Fitting an antibody Fv to Psb28

An arginine projects from a loop of Psb28, a photosystem II reaction center protein from Synechococcus sp. Leading up to it is a strand that, together with a neighbouring helix, presents a hydrophobic patch bordered by charges. All structures and binding effects here are computed; none of these binders was made or assayed.

Target sequence: MSKAAIQFFRGVNEPVVPDIRLTRSRDGRTGQATFRFEQPAAIAPETMGDITGMWMVDEEGEMVTREVNGKFVNGTASALEAVYSWKSEQDFERFMRFAQRYADANGLGYSQSQDSDQTEGADNQQA

Starting Fv: VH: QVQLVQSGAEVKKPGASVKVSCKASGYTFTDYFIHWVRQAPGQGLEWVGWIDPDSGNTFYAQKFRGRVTMTRDTSISTAYMELSRLRSDDTAVYYCARLIDYYIDDDDYDAPWGRGTLVTVSS VL: QAVLTQPPSVSGAPGQRVTISCTGSSSNVSIFMRVHWYQQLPGTAPKLLIYENYYRASGVPDRFSGSKSGTSASLAITGLQAEDEADYYCQSSDFITDTVVFGGGTQLTVL

This is the structural model for those sequences.
């Protein structure tokens, strides 16, 4: 059973769950997700130079970012940071479906914070 | 020096309207959302809504929908919040604030607040 | 509906460590949680202490720190001082709905 996962090495799930910061352009059409992994399993000194990307894998397939950087303390890698950028609402919606599945697979349930009482924004919509 | 300077205290009767101003200085007014937050006496902070000064777009908390209007005048770097059909439980200090937001390249990690405007609603 | 729950009060003696929790009542989304902490001294506007879960605002002593675990964020104050007696609020934003929510606030008493 293939559950949503993040991989720095193809086929190897990263067990450390990242913090993800979402940012967007003023018009809302583009933006990015910045992933920060503290002490991820992928950071082993002998393999860290082999990291070429971060794969976000779920039942719909995979998304990849090549913007992956090590963060160092006293010359020793302590974190990985990856940036995934979306260019359209469709790309954002695809990313959010992955994120929801990933959160569920790790017992995080993020979708519960977006209940039915959302204001329609009809008064504030496109104004 | 970033500052948000608010208009003075207001005393209103139930059913009236109040308009509070918030003049920004020390930064580019259109670069950051202005949020309005109120605090009734002895109570916590309650978010009212935001305005994007660049576009004029607004979003209001559900509780205030239909009674609040947020506007701005970019020529004088000033945001406004108007609350209508006032009730006694609208008595509160109303703050304008920049909150840390979703915009890329926010280099200012200070979230400045105005000093607040006391609005008292009494018969 | 998003609610951030804080204890109504906490207390500590000078020099001790206290923590203030901030828990989403209907949220389990820890990977997107971006929590900011504010100090409000009596009669003043709130002042930013911690942003983005972890980072101290300019001029904030390093005895203030923020952390996140699971669905909760925490503010820790070490080396407690009398001047730390204040109300403390957590605040989060919902990226999807562009809404803001504040916790109910915590009154810190220094004994």
């Amino acid at each position: 059973m293939s559950k949503a996962a993040i991989q720095f090495f193809r086929g190897v799930n990263e067990p450390v769950v990242p913090d993800i910061r979402l940012t967007r352009s003023r018009d809302g059409r583009t933006g990015q997700a910045t992933f920060r992994f503290e002490q991820p399993a992928a950071i082993a000194p002998e393999t860290m130079g082999d990291i070429t990307g971060m794969w976000m894998v779920d039942e719909e397939g995979e998304m990849v970012t090549r913007e992956v950087n090590g963060k160092f303390v006293n010359g020793t890698a302590s974190a990985l940071e990856a940036v995934y950028s979306w260019k359209s609402e469709q790309d954002f919606e695809r990313f959010m479906r992955f994120a929801q599945r990933y959160a569920d697979a790790n017992g995080l349930g993020y979708s519960q914070s977006q209940d039915s009482d959302q204001t329609e924004g009809a008064d504030n919509q496109q104004a | 020096q970033v500052q948000l300077v608010q208009s003075g205290a207001e005393v209103k009767k139930p059913g009236a309207s109040v308009k509070v101003s918030c003049k920004a200085s020390g930064y580019t007014f259109t670069d950051y959302f202005i949020h309005w937050v109120r605090q009734a006496p002895g109570q916590g902070l309650e978010w009212v809504g935001w305005i994007d000064p660049d576009s004029g777009n607004t979003f209001y908390a559900q509780k205030f929908r239909g009674r609040v209007t947020m506007t701005r005048d970019t020529s004088i770097s000033t945001a406004y919040m108007e609350l209508s059909r006032l009730r006694s439980d609208d008595t509160a200090v109303y703050y304008c604030a920049r909150l840390i937001d979703y915009y890329i390249d926010d280099d200012d990690y200070d979230a400045p607040w105005g000093r607040g405007t006391l609005v008292t609603v009494s018969s | 509906q998003a609610v951030l729950t804080q204890p109504p009060s906490v207390s500590g003696a000078p020099g001790q460590r206290v923590t203030i929790s901030c828990t989403g009542s209907s949220s389990n989304v820890s990977i997107f949680m971006r929590v900011h902490w504010y100090q409000q001294l009596p009669g003043t506007a709130p002042k930013l202490l911690i942003y983005e879960n972890y980072y101290r605002a300019s001029g904030v002593p390093d005895r203030f720190s923020g952390s996140k675990s699971g669905t909760s964020a925490s503010l820790a104050i070490t080396g407690l001082q009398a001047e730390d007696e204040a109300d403390y609020y957590c605040q989060s934003s919902d990226f999807i709905t562009d809404t803001v929510v504040f916790g109910g606030g915590t009154q810190l008493t220094v004994l």

Binder residues are marked HC (heavy chain) or LC (light chain) and numbered sequentially along each chain; unmarked residues belong to the target. Initially, the heavy chain surrounds that arginine, R26, while the light chain covers the patch around I20, L22 and M96. Each mutant is compared with the reference, the best design so far.

What happens with LC D94L and LC F95L, in CDR-L3? The mutant is a poorer predicted binder. LC L95 keeps L22, T23 and the backbone hydrogen bond to R24, but loses the ring's packing against R24, W86 and F92. LC L94 only grazes N124, which probably offers little compensation.

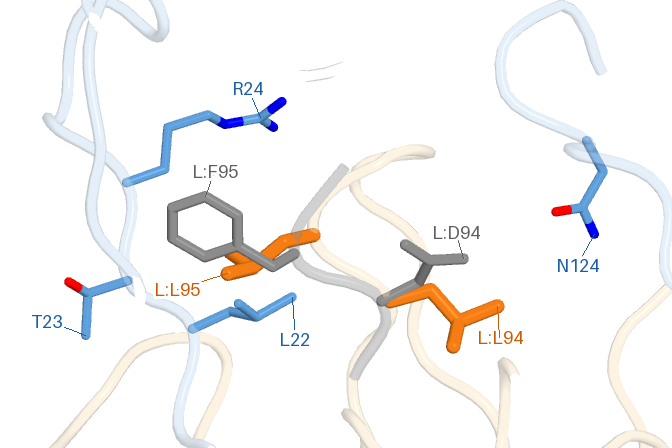
LC F95L and LC D94L near L22, T23, R24 and N124, with old side chains gray, new ones orange and target residues blue. In every panel, a dashed line is a polar contact in that particular model; the text counts only contacts that most of the models share.

How do HC D54E in CDR-H2 and LC S30A in CDR-L1 fare? They give a slightly better predicted binder, which becomes the reference. Glutamate, a methylene longer than aspartate, turns a marginal contact with R26 into a salt bridge, a plausible source of the gain. LC A30 brushes L108 much as serine did.

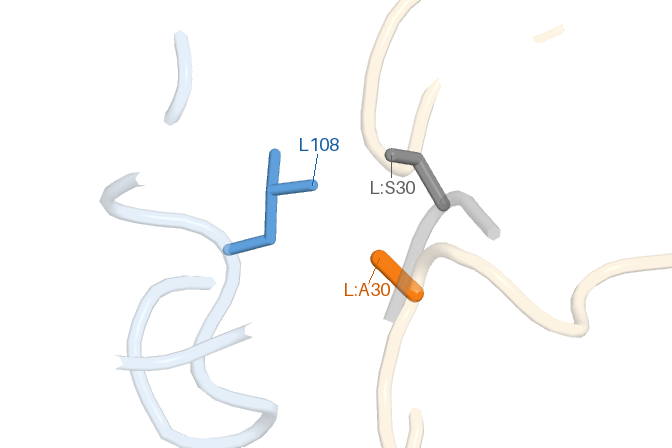
LC S30A beside target L108.

What comes of HC D31Q with LC N28W, LC F32T and LC E52Q? Predicted binding is about unchanged, and the reference stays. In CDR-L1, LC F32 lay against I20, L22, F95, M96 and A99 of the target; threonine retains only L22. HC Q31 preserves its backbone bond to R26, and the other new side chains make little contact. A new salt bridge from HC D107 to R21 may offset the lost packing.

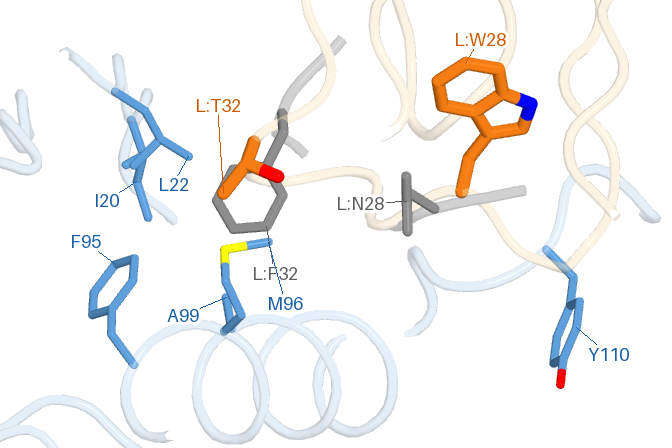
LC F32T and LC N28W with target I20, L22, F95, M96, A99 and Y110.

Does pairing HC E54D with LC N28Y matter? The pair is predicted to be tolerated, without displacing the reference. The shorter acid gives up its salt bridge to R26, while LC Y28, at a previously idle position, makes a backbone hydrogen bond to S111. Loss and gain may cancel.

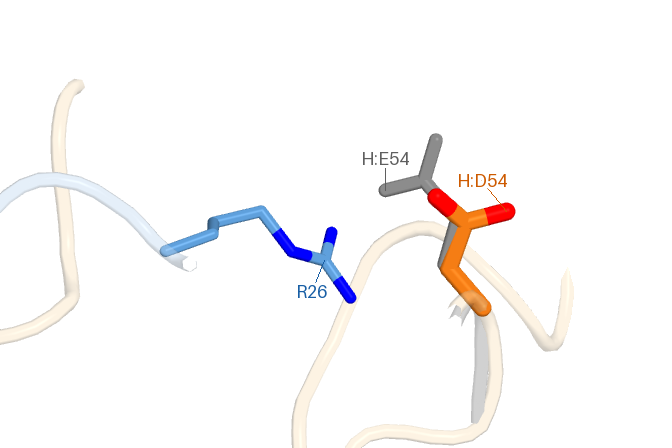
HC E54D beside target R26.

What about LC F32W with LC F95N? This is a far poorer predicted binder. The mutant cannot be placed reliably on the target, so its contacts are unknown. Both phenylalanines covered hydrophobic surface around L22, and enlarging one while making the other small and polar may spoil that fit.

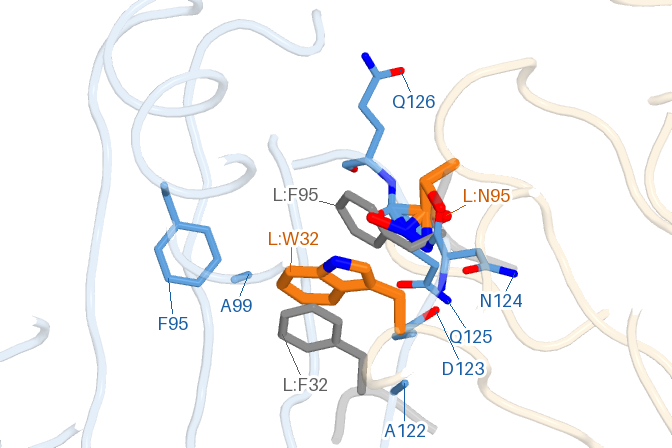
LC F32W and LC F95N with target F95, A99 and A122 through Q126.

How does HC Y102P combine with LC V29I, LC A30S and LC F95V? The set is predicted to be damaging. In CDR-H3, HC Y102 paired its backbone with that of R24; proline, which lacks an amide hydrogen, loses the bond, although HC Y103 picks one up. LC V95 no longer reaches W86 or F92, and LC I29 loses A103. These losses apparently outweigh a hydrogen bond from LC S30 to the L108 backbone.

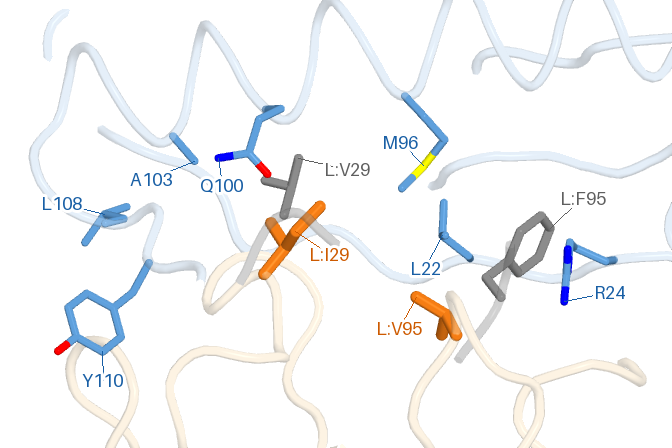
LC F95V and LC V29I with target L22, R24, M96, Q100 and A103.

What follows from LC N28Y with LC F95I? The result is a poorer predicted binder. Isoleucine holds L22 and R24 but gives up T23, W86 and F92, while LC Y28 merely skims G109. The framework salt bridge from LC K68 to D19 also disappears, so reduced packing may be only part of the cost.

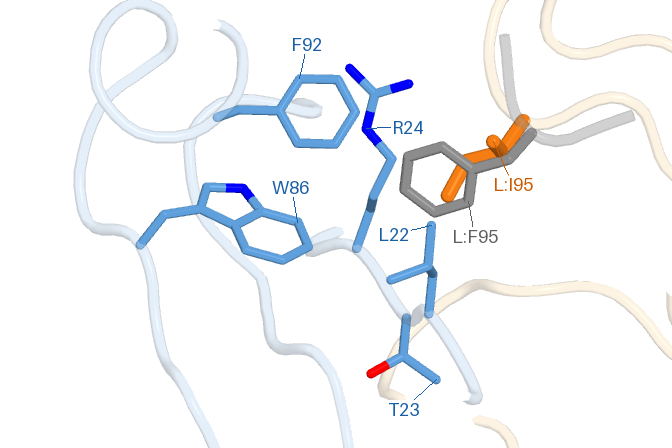
LC F95I among target L22, T23, R24, W86 and F92.

What is the effect of LC F32W with the CDR-L2 mutation LC Y55D? Together they are predicted to be damaging. Despite its size, tryptophan loses target F95 and M96, and LC D55 scarcely meets R21. The binder shifts and HC E54 loses its bridge to R26, suggesting that the larger ring is awkward to accommodate.

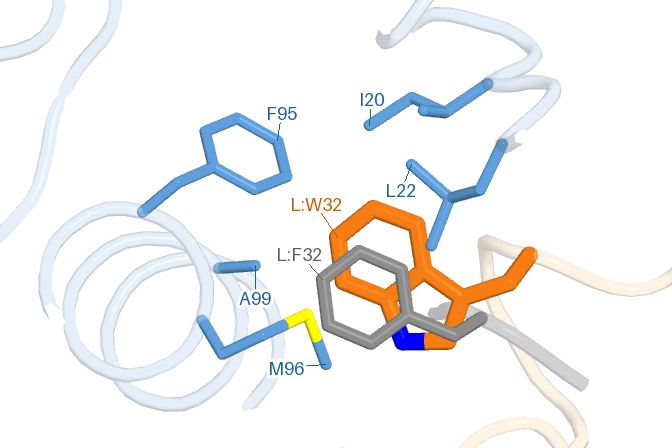
LC F32W among target I20, L22, F95, M96 and A99.

Where do HC Y103F, HC I104R, LC V29I and LC I96R lead? They are predicted to be advantageous, and all enter the reference. HC F103 lies along R24, S25 and R26, where tyrosine met only R26. LC R96 settles against M96, as arginine's long aliphatic stem allows, and LC R34 replaces LC K68 as the partner of D19. Yet HC R104 surrenders isoleucine's packing and backbone bond to R24, and LC I29 loses A103, so the contacts single out no cause.

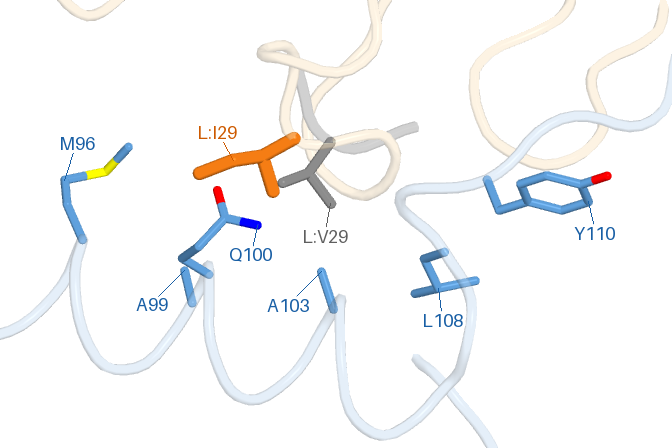
LC V29I near target M96, A99, Q100, A103, L108 and Y110.

What do HC N57R and LC F32L do? They make a better predicted binder, and both are carried forward. In CDR-H2, asparagine had no lasting contact, whereas the longer arginine hydrogen-bonds to the R26 backbone and rests against D27. LC L32 loses target F95 but still covers I20, L22, M96 and A99. Either the added reach or the more compact hydrophobe could be responsible.

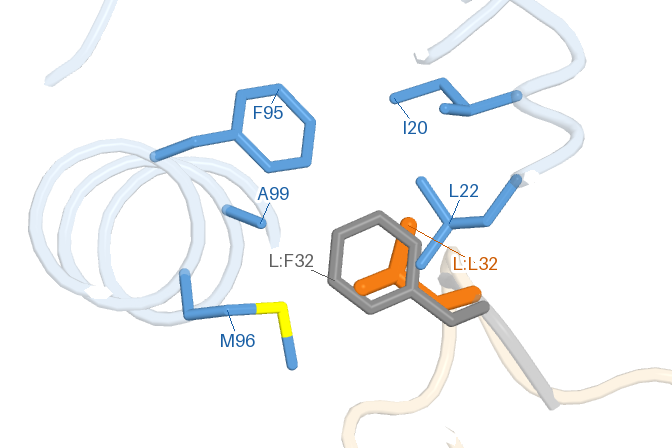
LC F32L among target I20, L22, F95, M96 and A99.

What if HC D52Y and HC E54Y put rings in place of the CDR-H2 acids? The exchange is predicted to be tolerated, and the reference stands. Both positions lose their salt bridges to R26, but HC Y52 packs against it, as aromatic rings often do with arginine. New contacts from LC Y54 to A122 and D123 may also compensate.

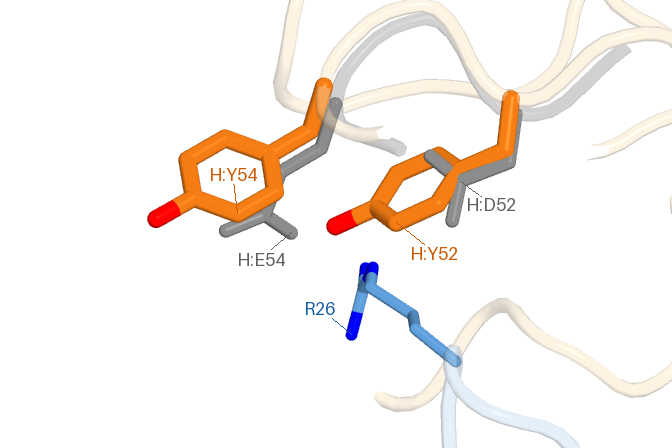
HC D52Y and HC E54Y around target R26.

How does a mutant with HC D31E, HC R57M, HC R104T and HC Y109E compare? It is a far poorer predicted binder. Methionine cannot donate arginine's hydrogen bond to the R26 backbone and also leaves D27, while HC E109 loses tyrosine's hydrogen bond to R21. HC E31 and HC T104 keep their backbone bonds, making them less obvious suspects.

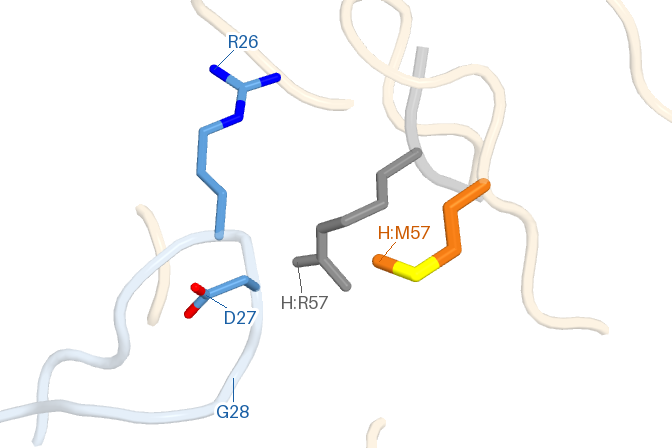
HC R57M beside target R26, D27 and G28.

What results from HC F103R alongside the reversions HC E54D, HC R57N and LC I29V? Predicted binding hardly moves, so none is kept. The reversions shed contacts with R26, D27, M96 and Q100. HC R103 sits near the like charge of R24 but hydrogen-bonds to the S25 and R26 backbones. Those bonds, with a new bridge from HC D106 to R21, may restore the balance.

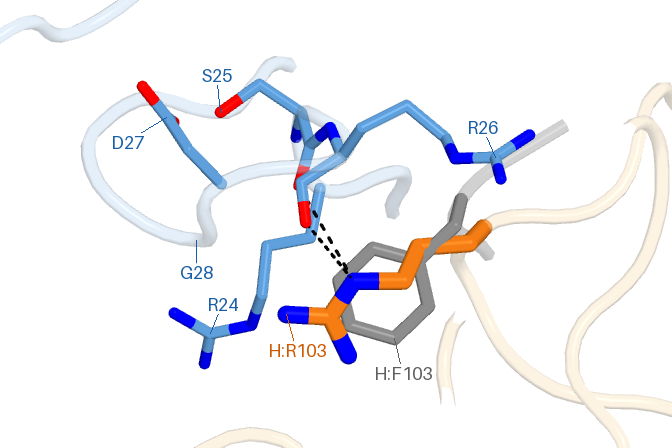
HC F103R along target R24 through G28.

How do HC E54Y, HC R104W, LC I31W and LC D98W perform? They are predicted to be severely damaging. LC W31 spreads onto V17 and P18 while leaving A103, and HC W104 reaches R26. However, HC Y54 and LC W98 forfeit salt bridges to R26 and R24, respectively, and HC F33, HC R57 and HC F103 lose packing. The added bulk seems to displace existing contacts.

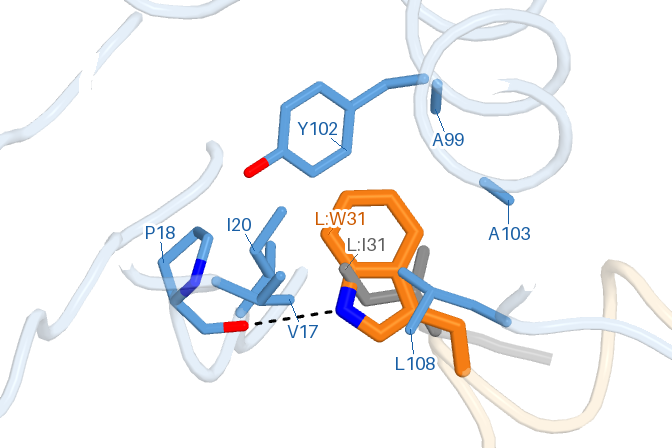
LC I31W among target V17, P18, I20, A99, Y102, A103 and L108.

What happens when LC S93G accompanies LC F95I? The pair is predicted to be tolerated, leaving the reference in place. Neither residue at LC 93 engages the target. In this reference, LC F95 packs only against L22; isoleucine matches that, keeps the backbone bond to R24 and adds F92. The ring's value therefore appears to depend on its surroundings.

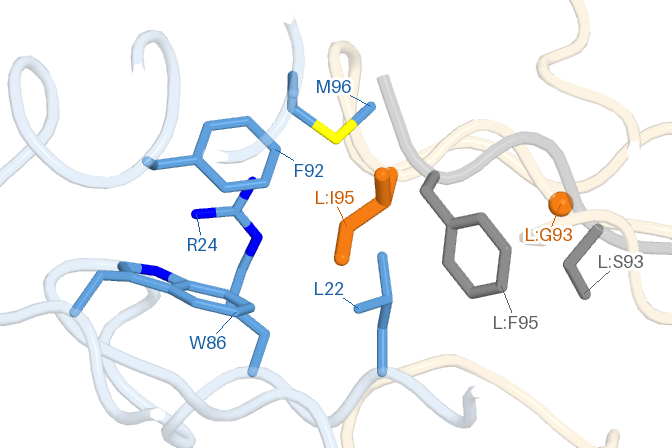
LC F95I and LC S93G near target L22, R24, W86, F92 and M96.

What of HC T30D with LC I29S, LC A30Y and LC L32R? The mutant is a much poorer predicted binder. LC S29 largely releases the helix at M96, A99 and Q100, and LC R32 brings charge into the hydrophobic patch while losing I20 and A99. HC D30 keeps its backbone bond and LC Y30 retains L108, so the stripped hydrophobic cover is the likelier explanation.

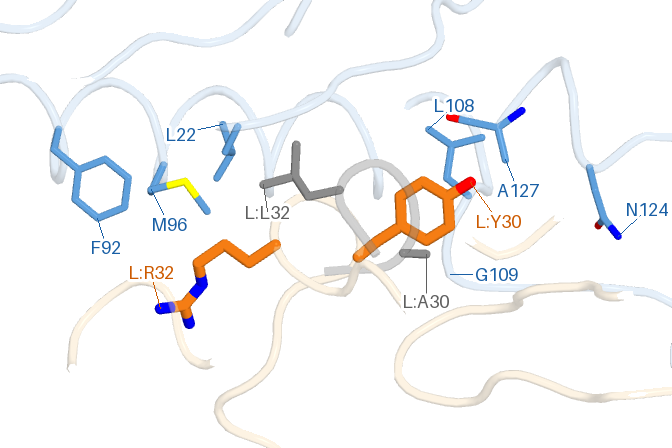
LC L32R and LC A30Y with target L22, F92, M96, L108 and A127.

Do HC F103H and LC Y54R change anything? They are predicted to be roughly neutral and are not adopted. Histidine stays against R24 and trades packing on S25 for a hydrogen bond to its backbone. LC R54 reaches the N124 and Q125 backbones, where tyrosine had no steady partner, without evident benefit.

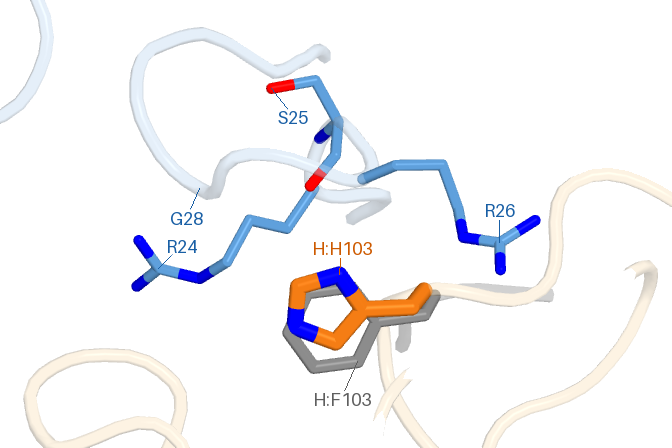
HC F103H near target R24, S25, R26 and G28.

The best design overall carries HC D54E, HC N57R, HC Y103F and HC I104R, with LC V29I, LC S30A, LC F32L and LC I96R. It is a far better predicted binder than the starting Fv, and its interface is modelled with moderate confidence.

Final Fv: VH: QVQLVQSGAEVKKPGASVKVSCKASGYTFTDYFIHWVRQAPGQGLEWVGWIDPESGRTFYAQKFRGRVTMTRDTSISTAYMELSRLRSDDTAVYYCARLIDYFRDDDDYDAPWGRGTLVTVSS VL: QAVLTQPPSVSGAPGQRVTISCTGSSSNIAILMRVHWYQQLPGTAPKLLIYENYYRASGVPDRFSGSKSGTSASLAITGLQAEDEADYYCQSSDFRTDTVVFGGGTQLTVL

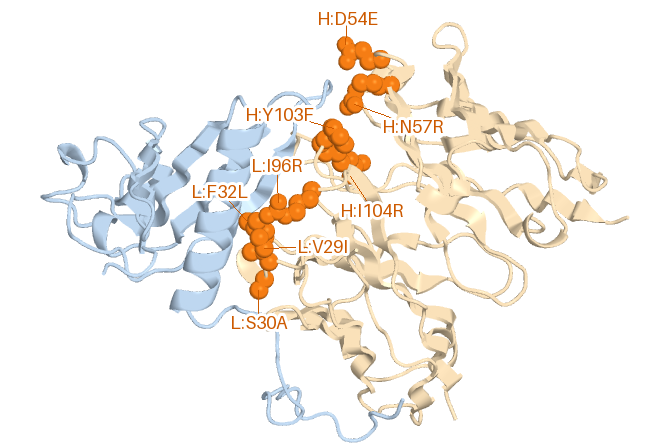
The final complex, with the target pale blue, the binder pale orange and side chains that differ from the start as orange spheres.

For the patch around I20, L22, M96 and A99, the predictions favor medium-sized hydrophobic side chains at LC 29, LC 31 and LC 32. At LC 95, phenylalanine is the safest choice, although isoleucine is tolerated in one setting. Around the R26 loop, they favor acids at HC 52 and HC 54, a long hydrogen-bond donor at HC 57 and a ring at HC 103, with room for substitutes that make compensating contacts. HC Y102 and HC Y109 supply hydrogen bonds along the strand, while LC R34, LC R96 and LC D98 complement D19, E93 and R24, respectively.

The predictions disfavor tryptophan or arginine at LC 32, asparagine at LC 95, proline at HC 102, losing the hydrogen bonds of HC 57 and HC 109 together, and crowding the interface with several tryptophans. Because the mutations come in groups, each preference remains an inference about its share of the outcome.